The starting design is a nanobody directed against a bacterial KaiB domain-containing protein, and it lies across a largely helical face of that target, using its three CDR loops and part of its framework. All structures and outcomes described here are computed predictions, not experimental results.

Target sequence: MCKQYQLKLYVTGDTPRSQRAIANLYRICDQELPGQYQITVIDVTKSPQLAEAEHILVTPTLIKEFPNPVQRIVGDLSDTETVLWGLNIGISFKQD

Starting nanobody, numbered sequentially along the chain: QVKLQQSGGGLVQPGGSLRLSCAASESIRGFLAMGWYRQAPGNQRELVATIFSDLPPDYADSVKGRFTISRDNAKNTVYLQMNNLEPGDTAVYYCNLKVLRSGLRVDPYWGQGTQVTVSS

In silico complex, binder last:
Amino acid sequence: MCKQYQLKLYVTGDTPRSQRAIANLYRICDQELPGQYQITVIDVTKSPQLAEAEHILVTPTLIKEFPNPVQRIVGDLSDTETVLWGLNIGISFKQD
Amino acid sequence: QVKLQQSGGGLVQPGGSLRLSCAASESIRGFLAMGWYRQAPGNQRELVATIFSDLPPDYADSVKGRFTISRDNAKNTVYLQMNNLEPGDTAVYYCNLKVLRSGLRVDPYWGQGTQVTVSS
């Protein structure tokens, strides 16, 4: 099995803001991680226990659960480089 | 199930133009996202252009100013107009449409791919 990014996106309701974040995430993943990702979208109004367990204080919040390290970012995910950097996506080992 | 039918590829000289089409089997009016991706031999698939809901189109830097994505909701079709083609644009081009379903599940649909070849 190839490496697979496991991503959870927490949103509040089915709103234009939530749809924009979802669309941005899929765009970034289709470009940067083609065939190498799994996205789960969690509506905090329908799964409050999951949001509480993860300490979700604002939405949208994106959590990369795999691969390590686990990292998260908040916002509408409109800037590809911010998302990639914030979650260490596509970062190879760098030797200075 | 949404079915996508692509057309419009082919062989063209540098500087030429092509228009790719991607016709959907049902209305695209409410789709979450519509886009074009390409893959050259030995490379990963890359995003070329995309339309998200009602936001302005977004383009890869390598095609900005040369390519234009558009849609015709009456024909359920997404287009990619490609101008000033370069040999580096040679690839198989895929359309991708994403439908947002109840429960915020996203269903992606991919076209069959069409070859674009830019050579002298």
């Amino acid at each position: 099995m190839c490496k697979q990014y496991q991503l959870k996106l927490y949103v509040t309701g089915d709103t234009p803001r939530s749809q924009r974040a979802i669309a941005n995430l899929y765009r970034i993943c289709d470009q940067e991680l083609p065939g190498q990702y799994q996205i789960t979208v969690i509506d905090v109004t329908k799964s409050p226990q999951l949001a509480e367990a993860e300490h979700i204080l604002v939405t949208p919040t994106l959590i990369k659960e795999f691969p390590n390290p686990v990292q998260r970012i908040v916002g509408d995910l409109s800037d590809t480089e911010t998302v990639l950097w914030g979650l260490n996506i596509g970062i190879s080992f760098k030797q200075d | 199930q949404v079915k996508l039918q692509q057309s419009g590829g082919g062989l063209v000289q540098p500087g030429g133009s092509l228009r790719l089409s991607c016709a959907a089997s049902e209305s695209i009016r409410g789709f979450l996202a519509m886009g074009w991706y390409r893959q050259a031999p030995g490379n990963q698939r890359e995003l070329v252009a995309t339309i998200f809901s009602d936001l302005p189109p977004d383009y890869a830097d390598s095609v900005k100013g040369r390519f234009t994505i558009s849609r015709d909701n009456a024909k359920n079709t997404v287009y990619l107009q490609m101008n000033n083609l370069e040999p580096g644009d040679t690839a198989v081009y895929y359309c991708n449409l994403k439908v947002l379903r109840s429960g915020l599940r996203v269903d992606p649909y991919w076209g069959q791919g069409t070859q674009v070849t830019v050579s002298s």

Binder Leu32 in CDR1, with Phe52 and Leu55 in CDR2, covers target Gln19, Arg20, Ala23 and Arg27. From CDR3, Lys98 forms a salt bridge with target Asp30 and joins Val106 against target Tyr26, while Leu100 meets target Gln19 and Leu104 reaches target Asp14, Ile22 and Val41. In the framework, binder Tyr37 hydrogen-bonds to target Asp30, and Leu47 rests on target Gln31. Every replacement is in the binder, and each mutant is built on and compared with the best design so far.

The first mutant carries p.Ser102Glu and p.Pro108Gln, at CDR3 positions with no persistent target contact. Against the target, the pair makes for a better predicted binder and is carried forward. Glu102 remains free, and Gln108 only grazes target Tyr26 and Tyr37. Elsewhere, binder Asp58 settles against target Arg27, and Leu104 leaves target Ile22. Removing the proline may relax the loop, but the contacts offer no clear explanation.

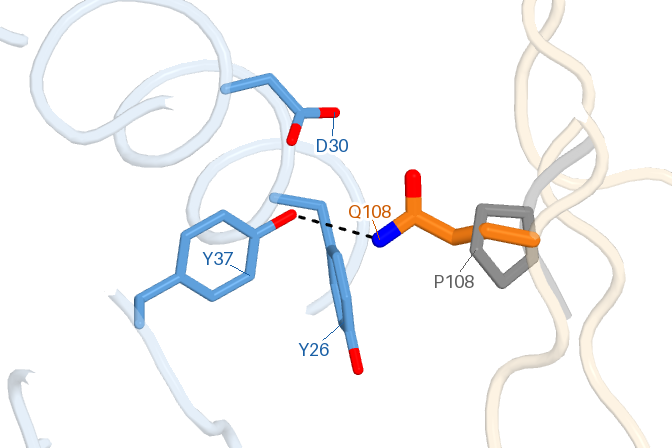
The p.Pro108Gln site, with the old side chain in gray, the new in orange, and target Tyr26, Asp30 and Tyr37 in blue. These views use one predicted model apiece and draw its polar contacts as dashes; the description keeps to bonds found in a majority of the models.

The second mutant combines p.Ser53Leu, p.Asp54Val and p.Lys98Ala. Ser53 brushes target Gln19, Asp54 forms a salt bridge with target Arg20, and Lys98 engages target Tyr26 and Asp30. Adding these replacements should make predicted binding much weaker. The mutant cannot be placed reliably on the target, plausibly because small or branched hydrocarbon side chains cannot replace the lost charge pairing.

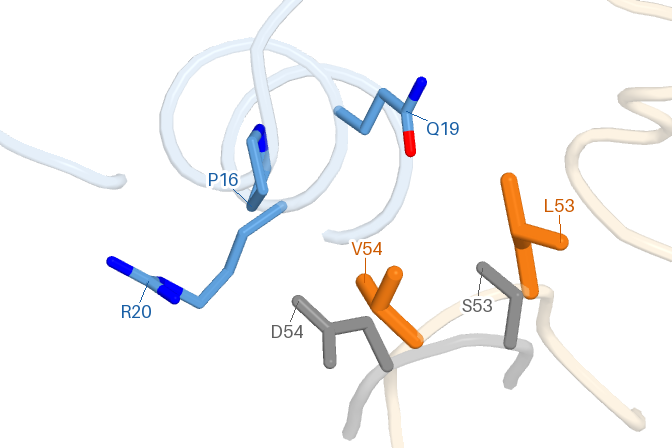
Replacements p.Asp54Val and p.Ser53Leu beside target Pro16, Gln19 and Arg20.

The third mutant, p.Asp54His with p.Lys98Ser, puts polar residues in place of the same partners of target Arg20 and Asp30. The computed verdict is a far worse binder, again without a dependable pose. Serine is short and uncharged, so it probably can neither lie along target Tyr26 nor reach Asp30, although the histidine may also contribute.

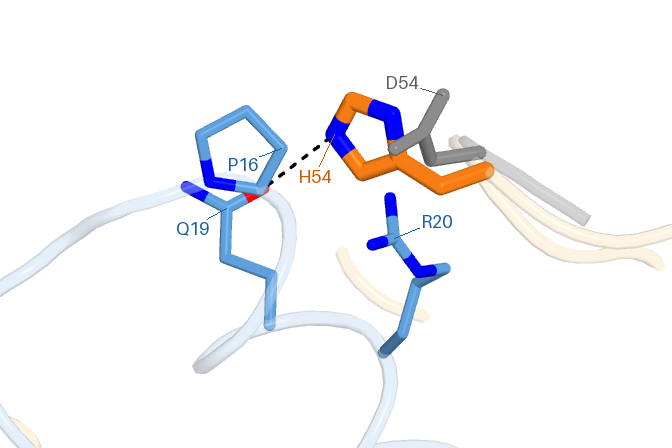
Replacement p.Asp54His beside target Pro16, Gln19 and Arg20.

Next come p.Leu32Ile, p.Leu104His and p.Val106Met. Leu32 lies on target Gln19 and Ala23, Leu104 on target Asp14, Val41 and Asp43, and Val106 on target Tyr26. Taken together, they seem to hurt modelled binding greatly. No convincing complex emerges. These sites may depend on side-chain shape, which altered branching, a polar ring and a longer chain would each disturb.

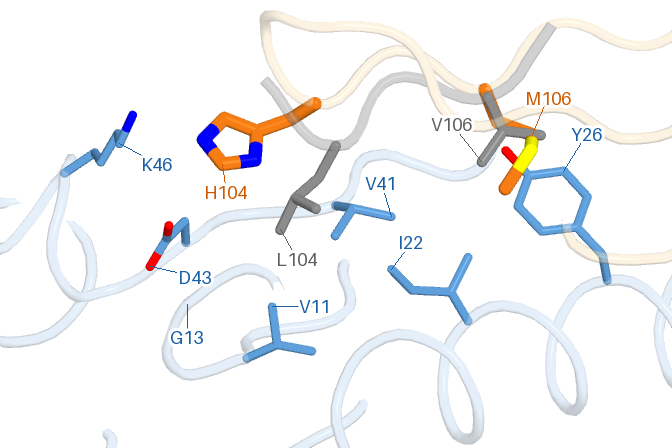
Replacements p.Leu104His and p.Val106Met, overlaid on the earlier pose, with target Ile22, Tyr26, Val41 and Asp43.

The fifth mutant introduces p.Asp54Gln, p.Leu100Ile and p.Gln108Leu. Asp54 pairs with target Arg20, Leu100 contacts target Gln19 and Ile22, and Gln108 skims target Tyr26 and Tyr37. For this mutant, we expect stronger binding than for the best design so far, and all three replacements are kept. Gln54 lies against target Pro16 and Arg20, Ile100 retains target Gln19, and Leu108 just reaches target Tyr26. Binder Asp58 also gains a hydrogen bond to target Gln31. The longer glutamine may repay the lost salt bridge through packing, though no replacement can be credited alone. Since the charge at position 54 is dispensable here, the loss of Lys98 becomes the likelier cause of the second and third outcomes.

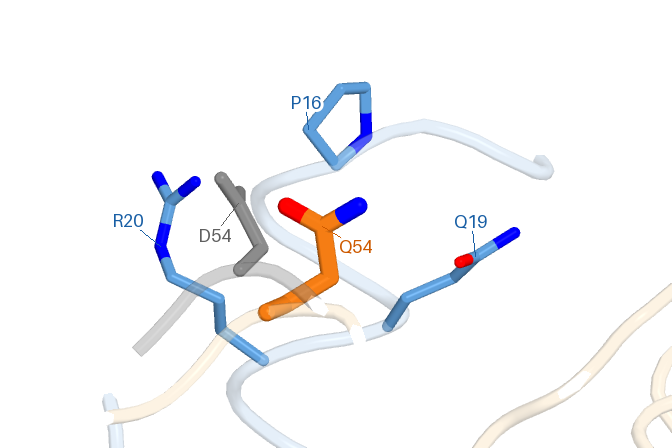
Replacement p.Asp54Gln beside target Pro16, Gln19 and Arg20.

On this background, p.Leu32Trp, p.Phe52Val and p.Leu104Trp redistribute bulk. Leu32 and Phe52 share target Ala23, Phe52 also meets target Arg27, and Leu104 sits among target Asp14, Val41 and Asp43. If the binder undergoes these changes, its complex is predicted to form far less readily. Its placement is uncertain. The tryptophans may crowd sites suited to leucine, while valine offers much less surface than a phenyl ring.

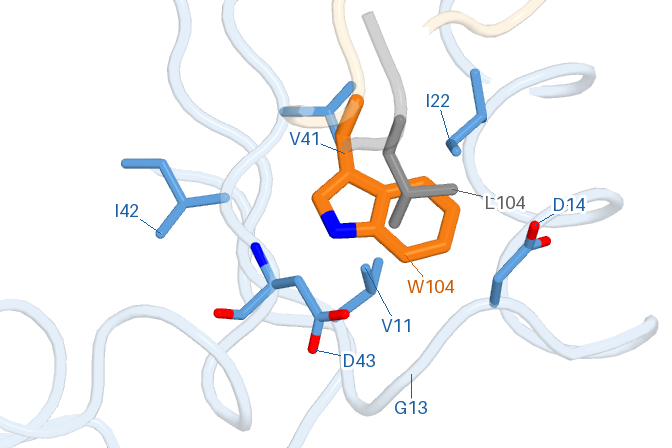
Replacement p.Leu104Trp, overlaid on the earlier pose, with target Asp14, Ile22, Val41 and Asp43.

The seventh mutant pairs p.Leu32Ser with p.Leu104Trp, altering the leucine on target Ala23 and the one by target Val41. Against the target, this makes for a much worse predicted binder, with no reliable pose. Phe52 is intact, so changing the leucines is enough, perhaps through lost nonpolar contact at position 32, crowding at 104, or both.

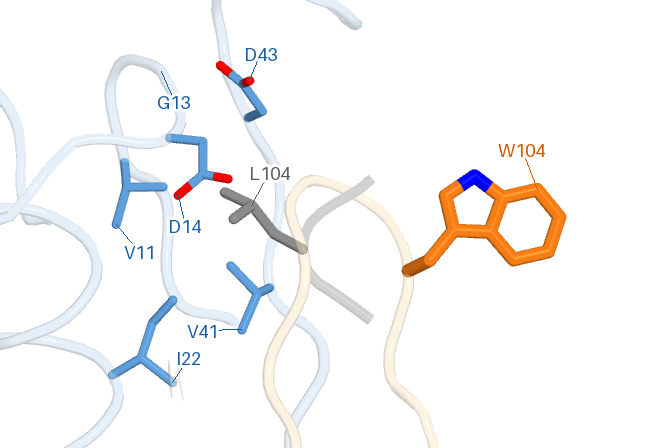
Replacement p.Leu104Trp, overlaid on the earlier pose, near target Val11, Gly13, Asp14 and Val41.

The eighth mutant makes p.Arg29Ser in CDR1 and p.Ser53Ala in CDR2, where neither original residue holds a lasting target contact. Adding them should leave predicted binding about the same, and they are not kept. The new residues also stay clear of the target, which probably explains the tolerance.

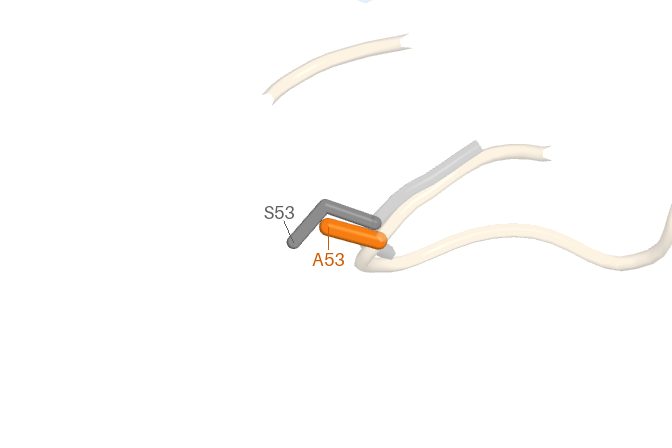
Replacement p.Ser53Ala, with no target residue near enough to be drawn.

In CDR3, p.Ile100Arg and p.Val106Pro replace the residues resting on target Gln19 and Tyr26, respectively. The prediction marks this mutant as a far worse binder. No trustworthy arrangement is found. Arginine brings a long, charged chain to a compact contact, and proline restricts the backbone and removes its amide hydrogen, so either might distort the loop.

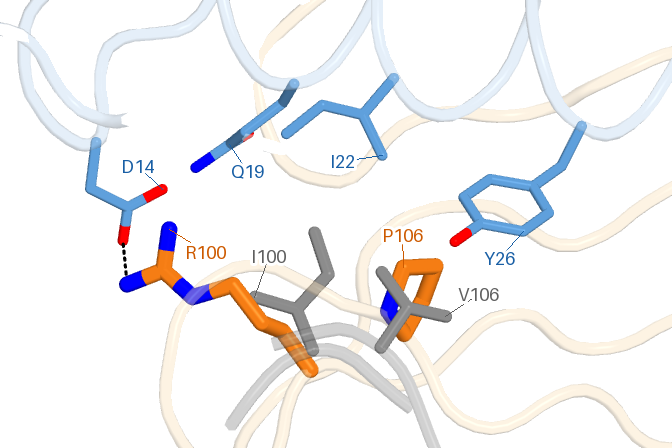
Replacements p.Ile100Arg and p.Val106Pro with target Asp14, Gln19, Ile22 and Tyr26.

The tenth mutant installs aromatics through p.Lys98Trp and p.Ile100Tyr, where lysine engages target Tyr26 and Asp30 and isoleucine touches target Gln19. The pair appears to harm computed binding severely. The pose is unresolved, but tryptophan cannot form a salt bridge, and the result fits the inference that position 98 needs charge as well as reach.

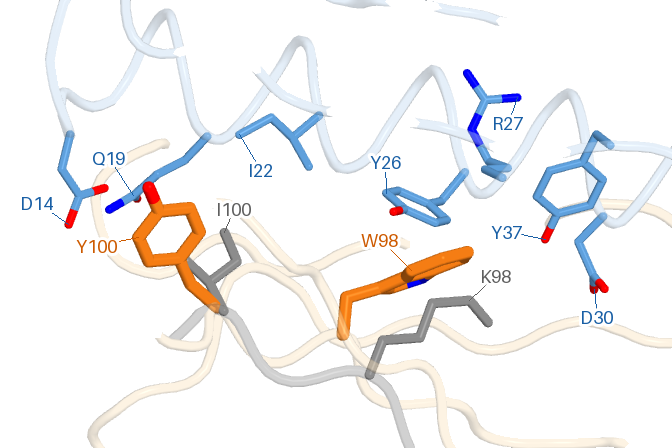
Replacements p.Lys98Trp and p.Ile100Tyr with target Gln19, Ile22, Tyr26 and Asp30.

In CDR2, p.Phe52Met and p.Leu55Trp change the ring over target Ala23 and Arg27 and the leucine spanning target Arg20, Ala23 and Asn24. Here we expect much weaker binding than for the best design so far. Met52 keeps only target Ala23, and Trp55 only target Arg20. Binder Gln54 also leaves target Arg20, and Asp58 loses its hydrogen bond to target Gln31, suggesting that the loop as a whole fits the helix less closely.

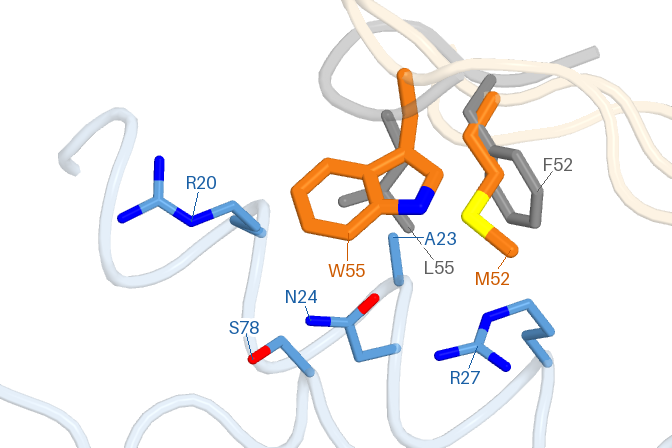
Replacements p.Leu55Trp and p.Phe52Met with target Arg20, Ala23, Asn24 and Arg27.

The twelfth mutant exchanges hydrophobic residues through p.Leu32Phe, p.Leu104Val and p.Val106Ile, at the contacts with target Ala23, the Val41 patch and Tyr26. With these changes, the complex is expected to form far less readily. Phe32 spreads over target Gln19, Ile22, Ala23 and Tyr26, Val104 adds target Val11 and Ile22, and binder Leu47 reaches target Asp30. However, Ile106 trades target Tyr26 for Ile22, binder Leu55 leaves target Arg20, and Lys98 loses its salt bridge to target Asp30. Broader packing apparently does not compensate for these specific interactions.

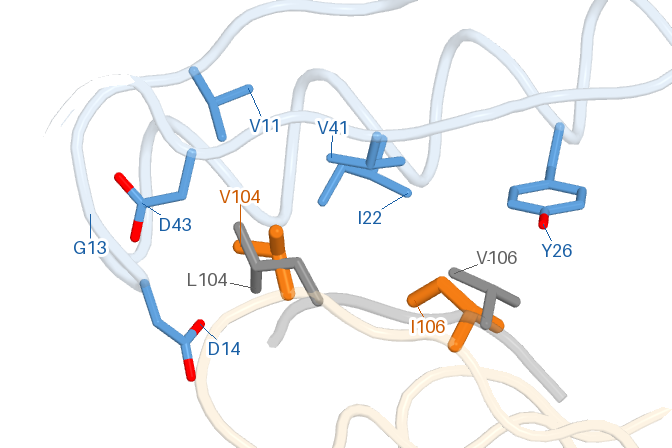
Replacements p.Leu104Val and p.Val106Ile with target Val11, Ile22, Tyr26 and Val41.

The next mutant carries p.Leu32Pro, p.Gln54Arg and p.Leu55Pro. Leu32 touches target Ala23, Gln54 target Pro16 and Arg20, and Leu55 target Arg20, Ala23 and Asn24. Adding this set should weaken modelled binding greatly. No pose is well defined. The prolines may reshape CDR1 and CDR2, and the new arginine could repel target Arg20.

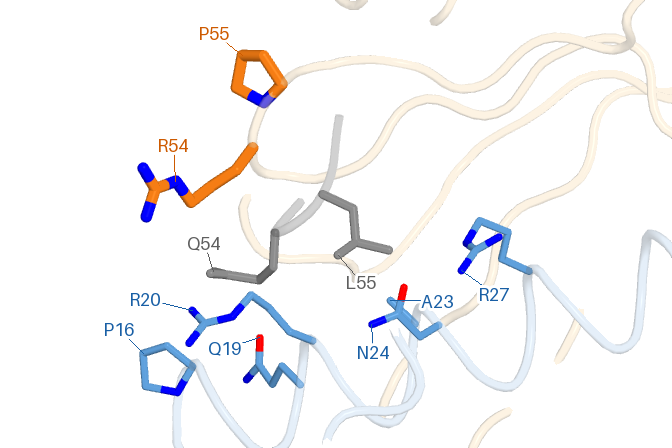
Replacements p.Leu55Pro and p.Gln54Arg, overlaid on the earlier pose, with target Pro16, Arg20, Ala23 and Asn24.

The fourteenth mutant combines p.Leu32Ile, p.Leu55Glu and p.Asp58Asn. Both leucines contact target Ala23, while Asp58 rests on target Arg27 and hydrogen-bonds to target Gln31. The computed assessment is a much poorer binder. The nanobody shifts: Ile32 keeps its contact and Asn58 the hydrogen bond, but Glu55 finds no stable partner. Binder Ile100 and Leu104 gain target Ile22, whereas binder Tyr37, Phe52 and Gln54 lose their packing on target Asp30, Ala23 and Arg20, respectively. Despite the nearby arginines, position 55 seems to benefit more from leucine's shape than from a negative charge.

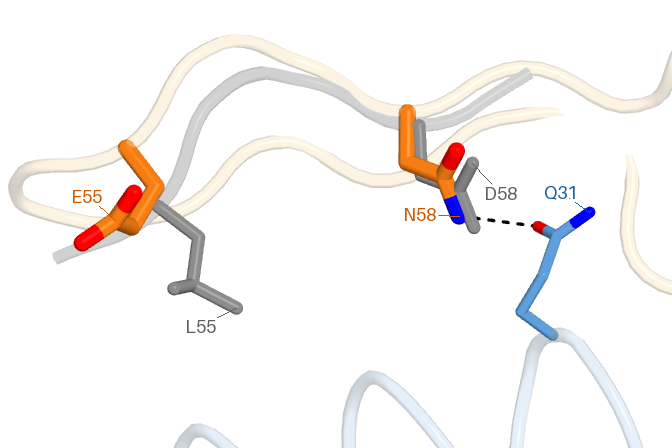
Replacements p.Leu55Glu and p.Asp58Asn with target Gln31, the earlier binder overlaid on the new pose.

The fifteenth mutant carries p.Phe52Trp, p.Val106Asn and p.Leu108Phe. Phe52 covers target Ala23 and Arg27, and Val106 presses on target Tyr26, which Leu108 only brushes. The combination seems very damaging to predicted binding. In a shifted pose, Trp52 retains only target Ala23, while Asn106 hydrogen-bonds to target Tyr26 and Phe108 leans on that same ring. Binder Tyr37 no longer packs against target Asp30, nor Ile100 against target Gln19. The new local contacts may come at the cost of the overall fit.

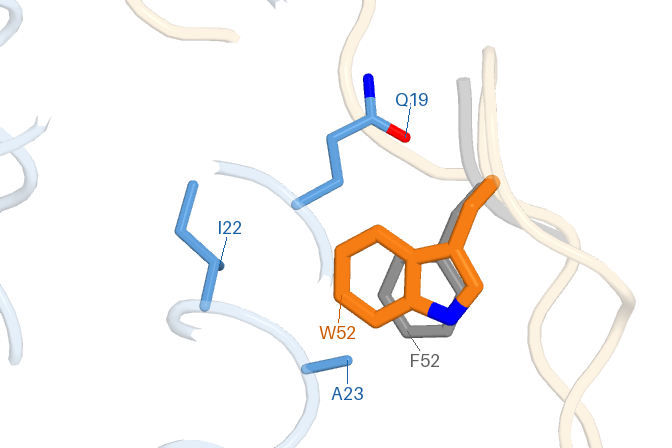
Replacement p.Phe52Trp with target Gln19, Ile22 and Ala23, the earlier binder overlaid on the new pose.

Another mutant makes p.Leu55Thr, p.Ile100Leu and p.Val106Leu, at the contacts with the target's Arg20 patch, Gln19 and Tyr26. If the binder takes these on, the modelled complex forms far less readily, and its geometry is uncertain. Leucine occupies position 100 in earlier designs that dock well, so the shorter, polar Thr55 and the larger Leu106 are the likelier causes.

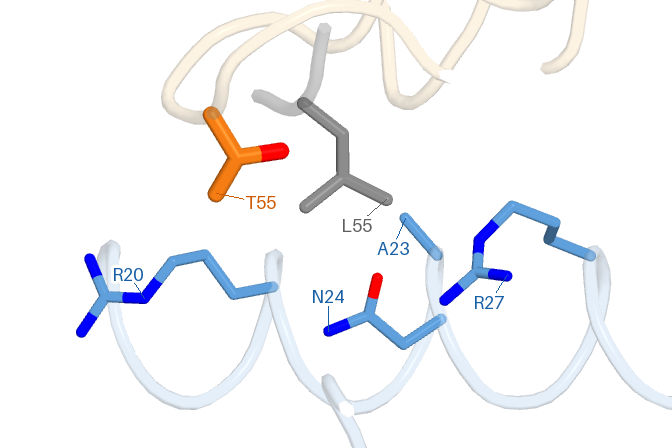
Replacement p.Leu55Thr with target Arg20, Ala23, Asn24 and Arg27.

The seventeenth mutant joins p.Leu32Phe, p.Leu55Thr and p.Asp58Gln, replacing the leucines around target Ala23 and the aspartate at target Arg27 and Gln31. Against the target, these make for a worse predicted binder. Phe32 covers target Ala23 and Tyr26, but Thr55 merely grazes target Arg27, as Gln58 does target Gln31. Binder Phe52 moves from target Ala23 to Tyr26 and Asp30, and Ile100 gains target Ile22, while binder Tyr37 and Gln54 lose packing on target Asp30 and Arg20. Again, CDR2 seems to lose its seat on the helix.

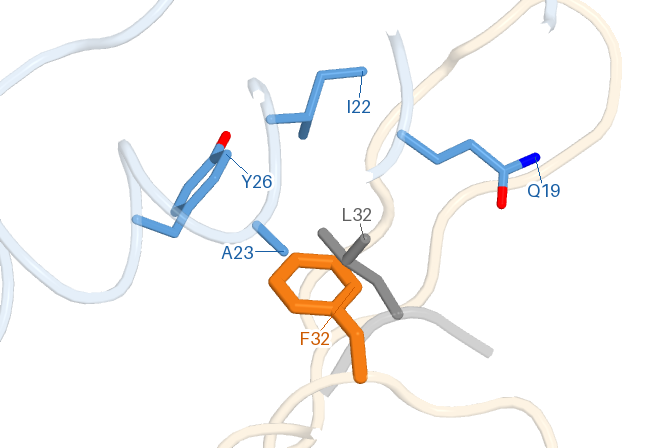
Replacement p.Leu32Phe with target Gln19, Ile22, Ala23 and Tyr26.

The best design overall is the fifth mutant, which differs from the start by p.Asp54Gln, p.Leu100Ile, p.Ser102Glu and p.Pro108Leu. It is predicted to bind far better than the starting nanobody, with a confidently modelled interface.

Final sequence: QVKLQQSGGGLVQPGGSLRLSCAASESIRGFLAMGWYRQAPGNQRELVATIFSQLPPDYADSVKGRFTISRDNAKNTVYLQMNNLEPGDTAVYYCNLKVIREGLRVDLYWGQGTQVTVSS

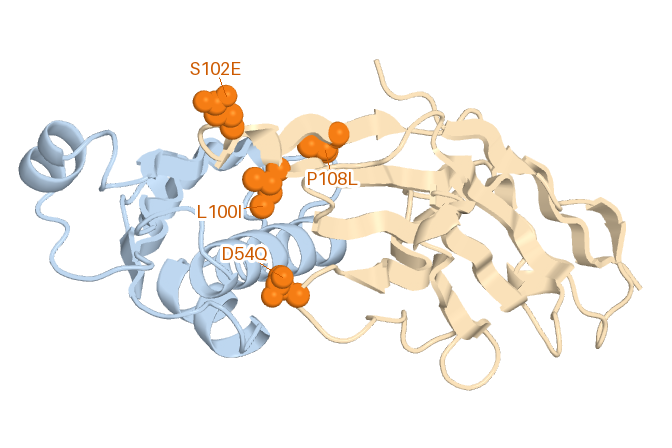
The whole final complex, with the target in pale blue, the binder in pale orange and the side chains that differ from the start as orange spheres.

For this target, the predictions favor a polar anchor beside closely fitted hydrophobic side chains. The anchor is target Asp30, served by the long, positive binder Lys98 and the hydroxyl of binder Tyr37, with binder Asp58 and Leu47 nearby at target Gln31. Around target Ala23, they favor binder leucines at 32 and 55 and a phenyl ring at 52, with a neutral glutamine at 54 against target Pro16 and Arg20. In CDR3 they favor modest aliphatic residues: Ile100 on target Gln19, Leu104 by target Val41 and Val106 on target Tyr26. Binder positions 29, 53, 102 and 108 make little contact and appear freer to vary.

Because the replacements come in groups, these individual preferences remain inferences. The predictions argue against removing Lys98, placing tryptophan or proline at the main contacts, and making the hydrophobic contacts polar or charged. Even conservative exchanges there call for caution, since added contact is not favored when it displaces the anchor or draws CDR2 off the helix.